Side-chain swaps in an antibody Fv directed at a Spirochaetota DUF721 protein

The site on this DUF721 domain-containing protein from Spirochaetota poses a problem of mixed chemistry. Acidic and basic side chains lie among hydrophobic ones on a mostly helical surface, and a binder must cover the nonpolar parts while accommodating the charges beside them. All structures and effects on binding described here come from computational prediction, not from laboratory measurement.

Target sequence: MRDEGTEKILEKLLARLHCDDSNPYASLHRQWMDIVGVDLIAHVKLADVKGHTLVVEVDHPAWSNLVLMRKKQIIGRVRSAFPALDIKLLQLRVTG

Starting Fv: VH: QVQLVQSGAEVKKPGASVKVSCKASGYTFTSYFMHWVRQAPGQGLEYMGWITPSSGGTNYAQKFQGRVTMTRDTSISTVYMEVRRLRSDDTAVYYCATQGSLGGVWGQGTLVTVSS VL: DIVMTQSPSSLSASVGDRVTITCRASQNILISLHWYQHEPGKAPKLLIYAASKLQGGVTSRFSGSGSGTDFTLTISTLQPEDFATYYCLQTLNDSETFGGGTKVDIK

Numbering is sequential along each chain. Binder residues are marked heavy or light, and unmarked residues belong to the target. Each variant is made from, and compared with, the best design so far, called the parent.

The first variant, heavy Y32H, replaces a CDR-H1 tyrosine that only grazes M33 and D34. Predicted binding is essentially unchanged, and the parent stays. The histidine hydrogen-bonds to D34, but contacts with V38, D39 and Q73 disappear elsewhere, which may cancel the gain.

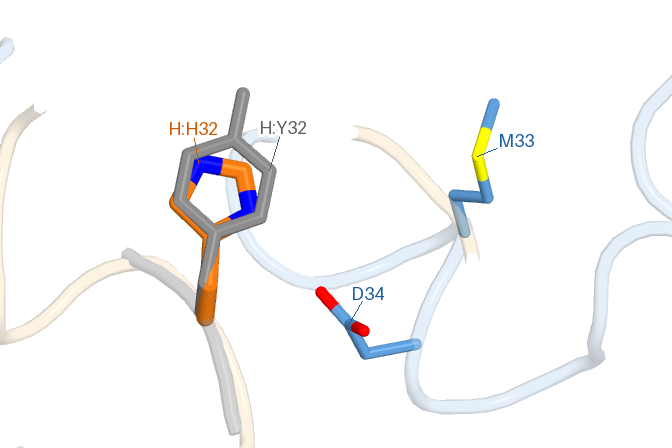
Heavy Y32H beside M33 and D34, with the old side chain gray, the new one orange and target residues blue. Here and below, any dashes link polar atoms that lie close in one sampled model; the description keeps to bonds found in a majority of the models.

Heavy W50S + S55W alters CDR-H2, where the tryptophan lies against R77 and S80, and the serine touches A81 and hydrogen-bonds to the S80 backbone. Predicted binding is greatly reduced. The variant cannot be placed reliably on the target, so its contacts offer no explanation. Removing one broad ring and inserting another in place of a small residue could each be responsible.

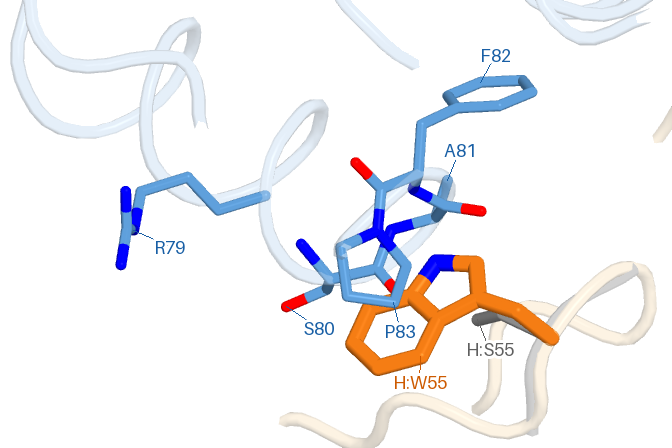
Heavy S55W, laid onto the parent's pose, with target residues R79 through P83.

Light S32D exchanges a CDR-L1 serine that hydrogen-bonds to both D39 and R70. This variant is far inferior by the score. The aspartate forms a salt bridge with R70 but sits close to D39, and the pose shifts. Repulsion between the carboxylates probably outweighs the new ion pair.

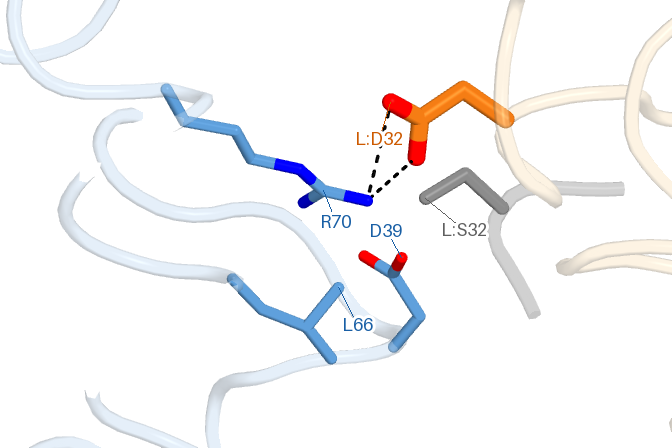
Light S32D with D39, L66 and R70.

Light S32G replaces the same partner of D39 and R70 with glycine. Predicted binding is reduced. The position keeps only a backbone hydrogen bond to D39, and neighboring light I31 leaves W63, suggesting that a side chain here helps seat the loop.

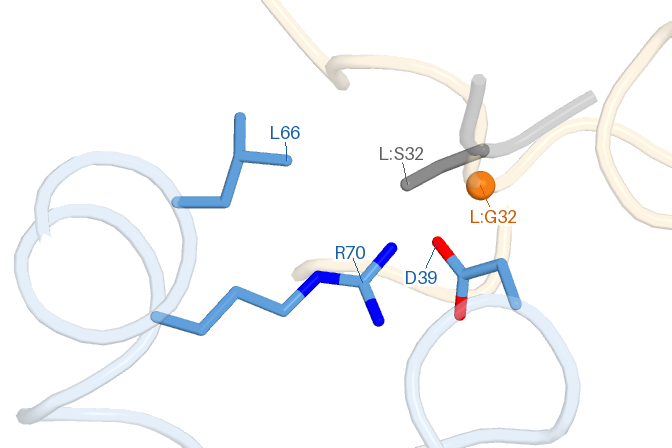
Light S32G with D39, L66 and R70.

Heavy W50L + light L30Y + light L92N spans both chains. In the parent, heavy W50 covers R77 and S80, light L30 rests on L66 and M69, and light L92 touches M69 while its backbone bonds to R70. The combination is much inferior by the score. The tyrosine adds contact with N65, but the new leucine and asparagine scarcely reach the target. Lost packing is a plausible cause, although no single swap can be blamed.

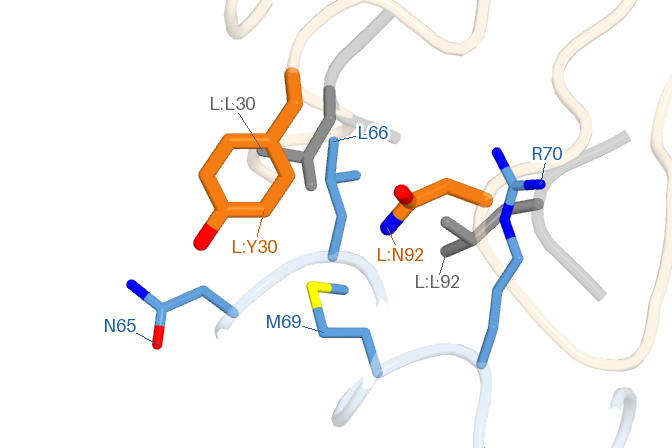
Light L30Y + L92N with N65, L66, M69 and R70.

Heavy S31N + S54I + S55G replaces three serines: the first skims R30, Q31 and D34, the second hydrogen-bonds to Q31, and the third contacts A81 and the S80 backbone. Predicted binding is improved, and this variant becomes the parent. Heavy N31 lies along R30 and hydrogen-bonds to it, while heavy I54 covers A81 and F82. Heavy G55 makes little contact, but nearby heavy G57 gains a backbone-to-backbone hydrogen bond with S80. Hydrophobic burial, the new bonds and glycine's conformational freedom may all contribute.

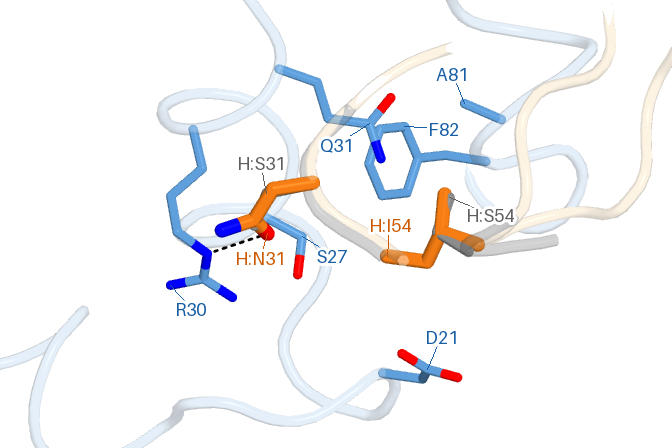
Heavy S31N + S54I with D21, S27, R30, Q31, A81 and F82.

In heavy N31S + P53A + I54N, the outgoing asparagine engages R30, the proline has no lasting target contact, and the isoleucine covers A81 and F82. Predicted binding is sharply reduced. The serine only brushes R30, the alanine touches Q31 and bonds to it through its backbone, and the new asparagine bonds to the A81 backbone. These additions apparently cannot replace the hold on R30 and the nonpolar packing, and losing the proline may also loosen the loop.

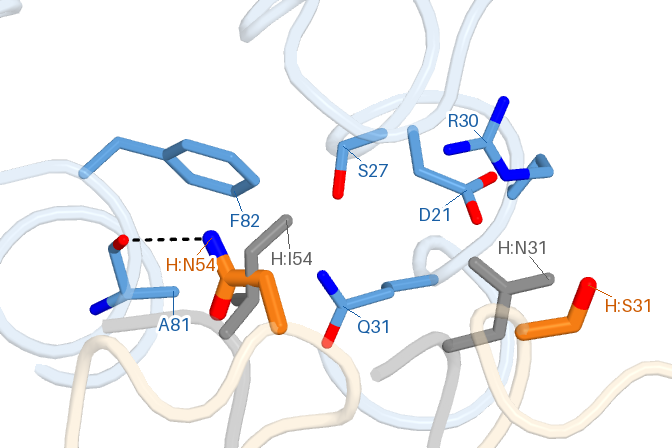
Heavy N31S + I54N with D21, S27, R30, Q31, A81 and F82.

Heavy T30R + F33L + S101G changes a threonine whose backbone bonds to Q31, a phenylalanine lying against D34 and R77, and a CDR-H3 serine touching V38. By the score, the result is far inferior. The arginine gains a salt bridge with D20 and the leucine keeps the phenylalanine's partners, but the glycine nearly loses V38, and the bond between heavy G57 and S80 disappears. Those losses, or a poorer fit of leucine than of the ring, may account for the drop.

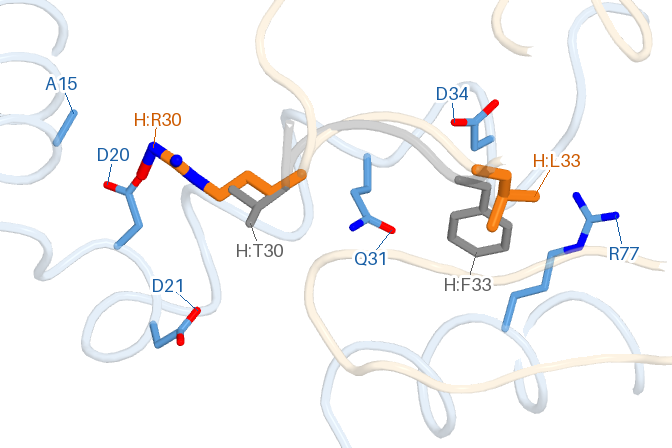
Heavy T30R + F33L with D20, D21, Q31, D34 and R77.

Heavy Y32W enlarges the tyrosine that, in this parent, just brushes D34. Predicted binding is about the same, so the swap is not carried forward. The tryptophan reaches M33, but as with histidine, an added contact from this apparently peripheral position brings no net benefit.

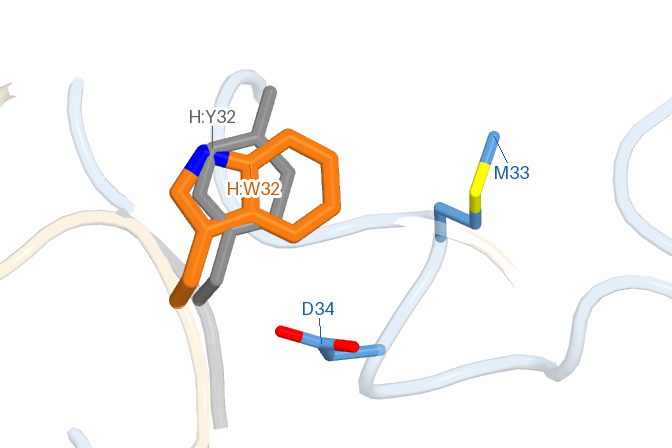
Heavy Y32W beside M33 and D34.

Heavy T52F replaces a threonine that hydrogen-bonds to Q31 and fits against S80 and A81. Predicted binding is strongly reduced. The ring contacts Q31, A81 and F82 but cannot supply the hydrogen bond, and it may be too bulky for this spot.

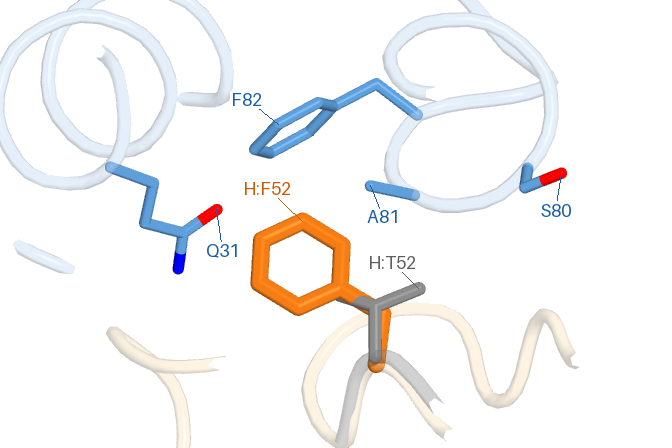
Heavy T52F with Q31, S80, A81 and F82.

Heavy Y32I + heavy S101R + light L92E changes the tyrosine near D34, the serine on V38 and the leucine that engages M69 and R70. The variant is far inferior by the score. In a shifted pose, the isoleucine meets Q31, I35 and F82, while neither new charge finds a firm partner and heavy W50 comes off R77. The swaps together seem to disturb the alignment of the whole interface.

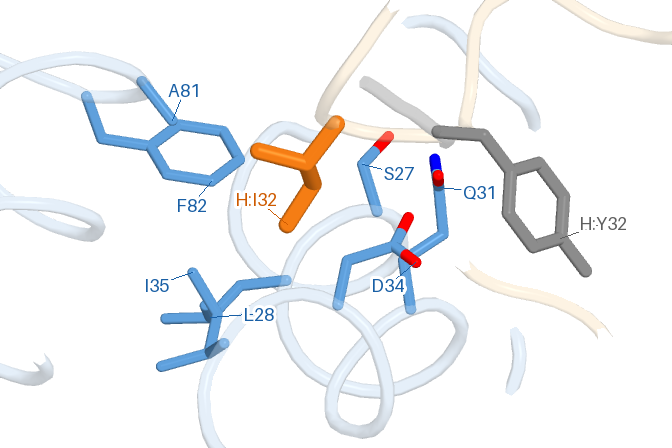
Heavy Y32I, with the parent laid onto the new pose, near Q31, D34, I35 and F82.

Light S32T adds a methyl group to the serine that bonds to D39 and R70. Predicted binding is improved, making this the new parent. The threonine gives up those hydrogen bonds and settles against L66, while light N93 gains contact with R70 and a bond to the Q73 backbone. Taken with the aspartate and glycine results, this suggests that a small, uncharged side chain able to pack matters more than the serine's particular bonds.

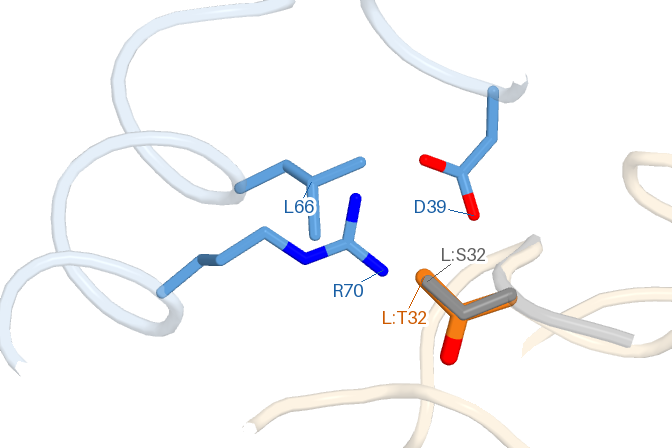
Light S32T with D39, L66 and R70.

Heavy T52N + light H34N swaps the threonine that contacts Q31, S80 and A81, along with a histidine at the fringe of V38 and D39. The pair is superior by the score, and both swaps pass into the parent. Heavy N52 preserves the packing and hydrogen-bonds to both Q31 and S80, whereas light N34 has no persistent target contact. An amide bridging two polar partners is an appealing explanation, but neither swap is tested alone.

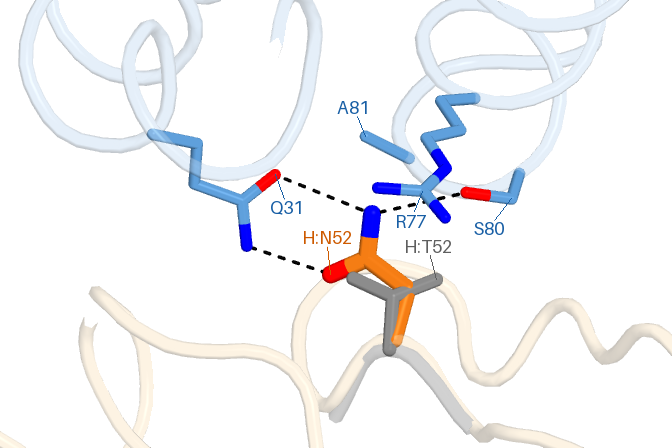
Heavy T52N with Q31, R77, S80 and A81.

Light L30F puts a ring in place of the leucine resting on L66 and M69. Predicted binding is reduced. Like the earlier tyrosine, phenylalanine keeps both partners and adds N65, so the contacts do not explain the decline. Leucine's shape may simply suit this patch better.

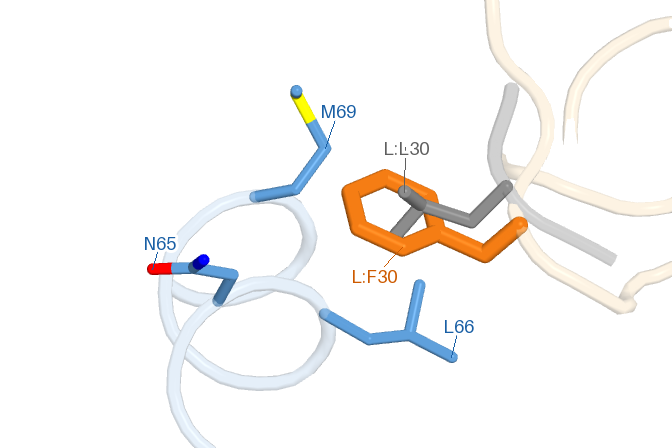
Light L30F with N65, L66 and M69.

Heavy G57E replaces the glycine whose backbone pairs with that of S80. Predicted binding is greatly reduced, and no dependable pose emerges. The loop may need a conformation or a close approach that glutamate cannot manage, though this remains conjecture.

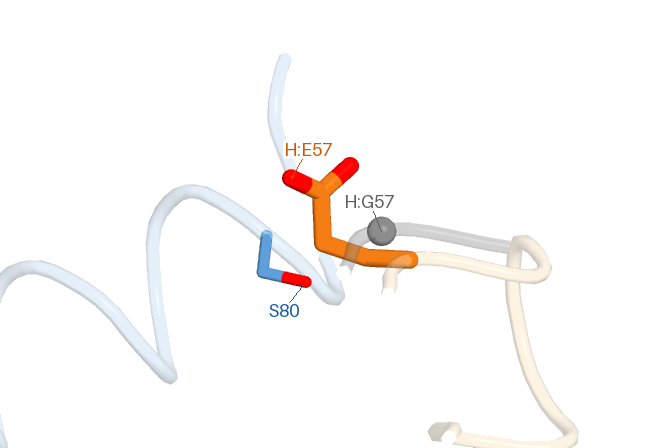
Heavy G57E beside S80.

The best design overall carries heavy S31N + T52N + S54I + S55G and light S32T + H34N. It is far superior to the starting Fv by the score, and its interface is predicted with confidence.

Final Fv: VH: QVQLVQSGAEVKKPGASVKVSCKASGYTFTNYFMHWVRQAPGQGLEYMGWINPIGGGTNYAQKFQGRVTMTRDTSISTVYMEVRRLRSDDTAVYYCATQGSLGGVWGQGTLVTVSS VL: DIVMTQSPSSLSASVGDRVTITCRASQNILITLNWYQHEPGKAPKLLIYAASKLQGGVTSRFSGSGSGTDFTLTISTLQPEDFATYYCLQTLNDSETFGGGTKVDIK

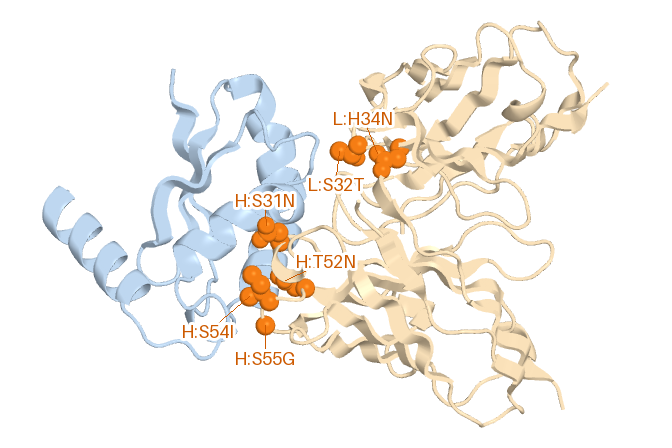
The final complex, with the target pale blue, the binder pale orange and side chains that differ from the start as orange spheres.

On the heavy chain, the predictions favor keeping the aromatic heavy F33 and heavy W50 against R77, although both are changed only in combinations. Around Q31, S80, A81 and F82, they favor a compact hydrogen-bonding residue at heavy 52, a branched hydrophobe at heavy 54 and glycine at heavy 57. Asparagine at heavy 31, facing R30, and glycine at heavy 55 belong to the favored set, but share their evidence with heavy 54. On the light chain, the preferred design has leucines at light 30 and light 92 over the L66 and M69 patch, threonine at light 32 against L66, and the unvaried light D94 and light E96 in salt bridges with R77.

The predictions disfavor an acid or glycine at light 32, aromatic rings at heavy 52 and light 30, and glutamate at heavy 57. An extra contact or salt bridge is not enough in itself: this surface appears to prefer side chains that match the local size and polarity while leaving the surrounding loops seated.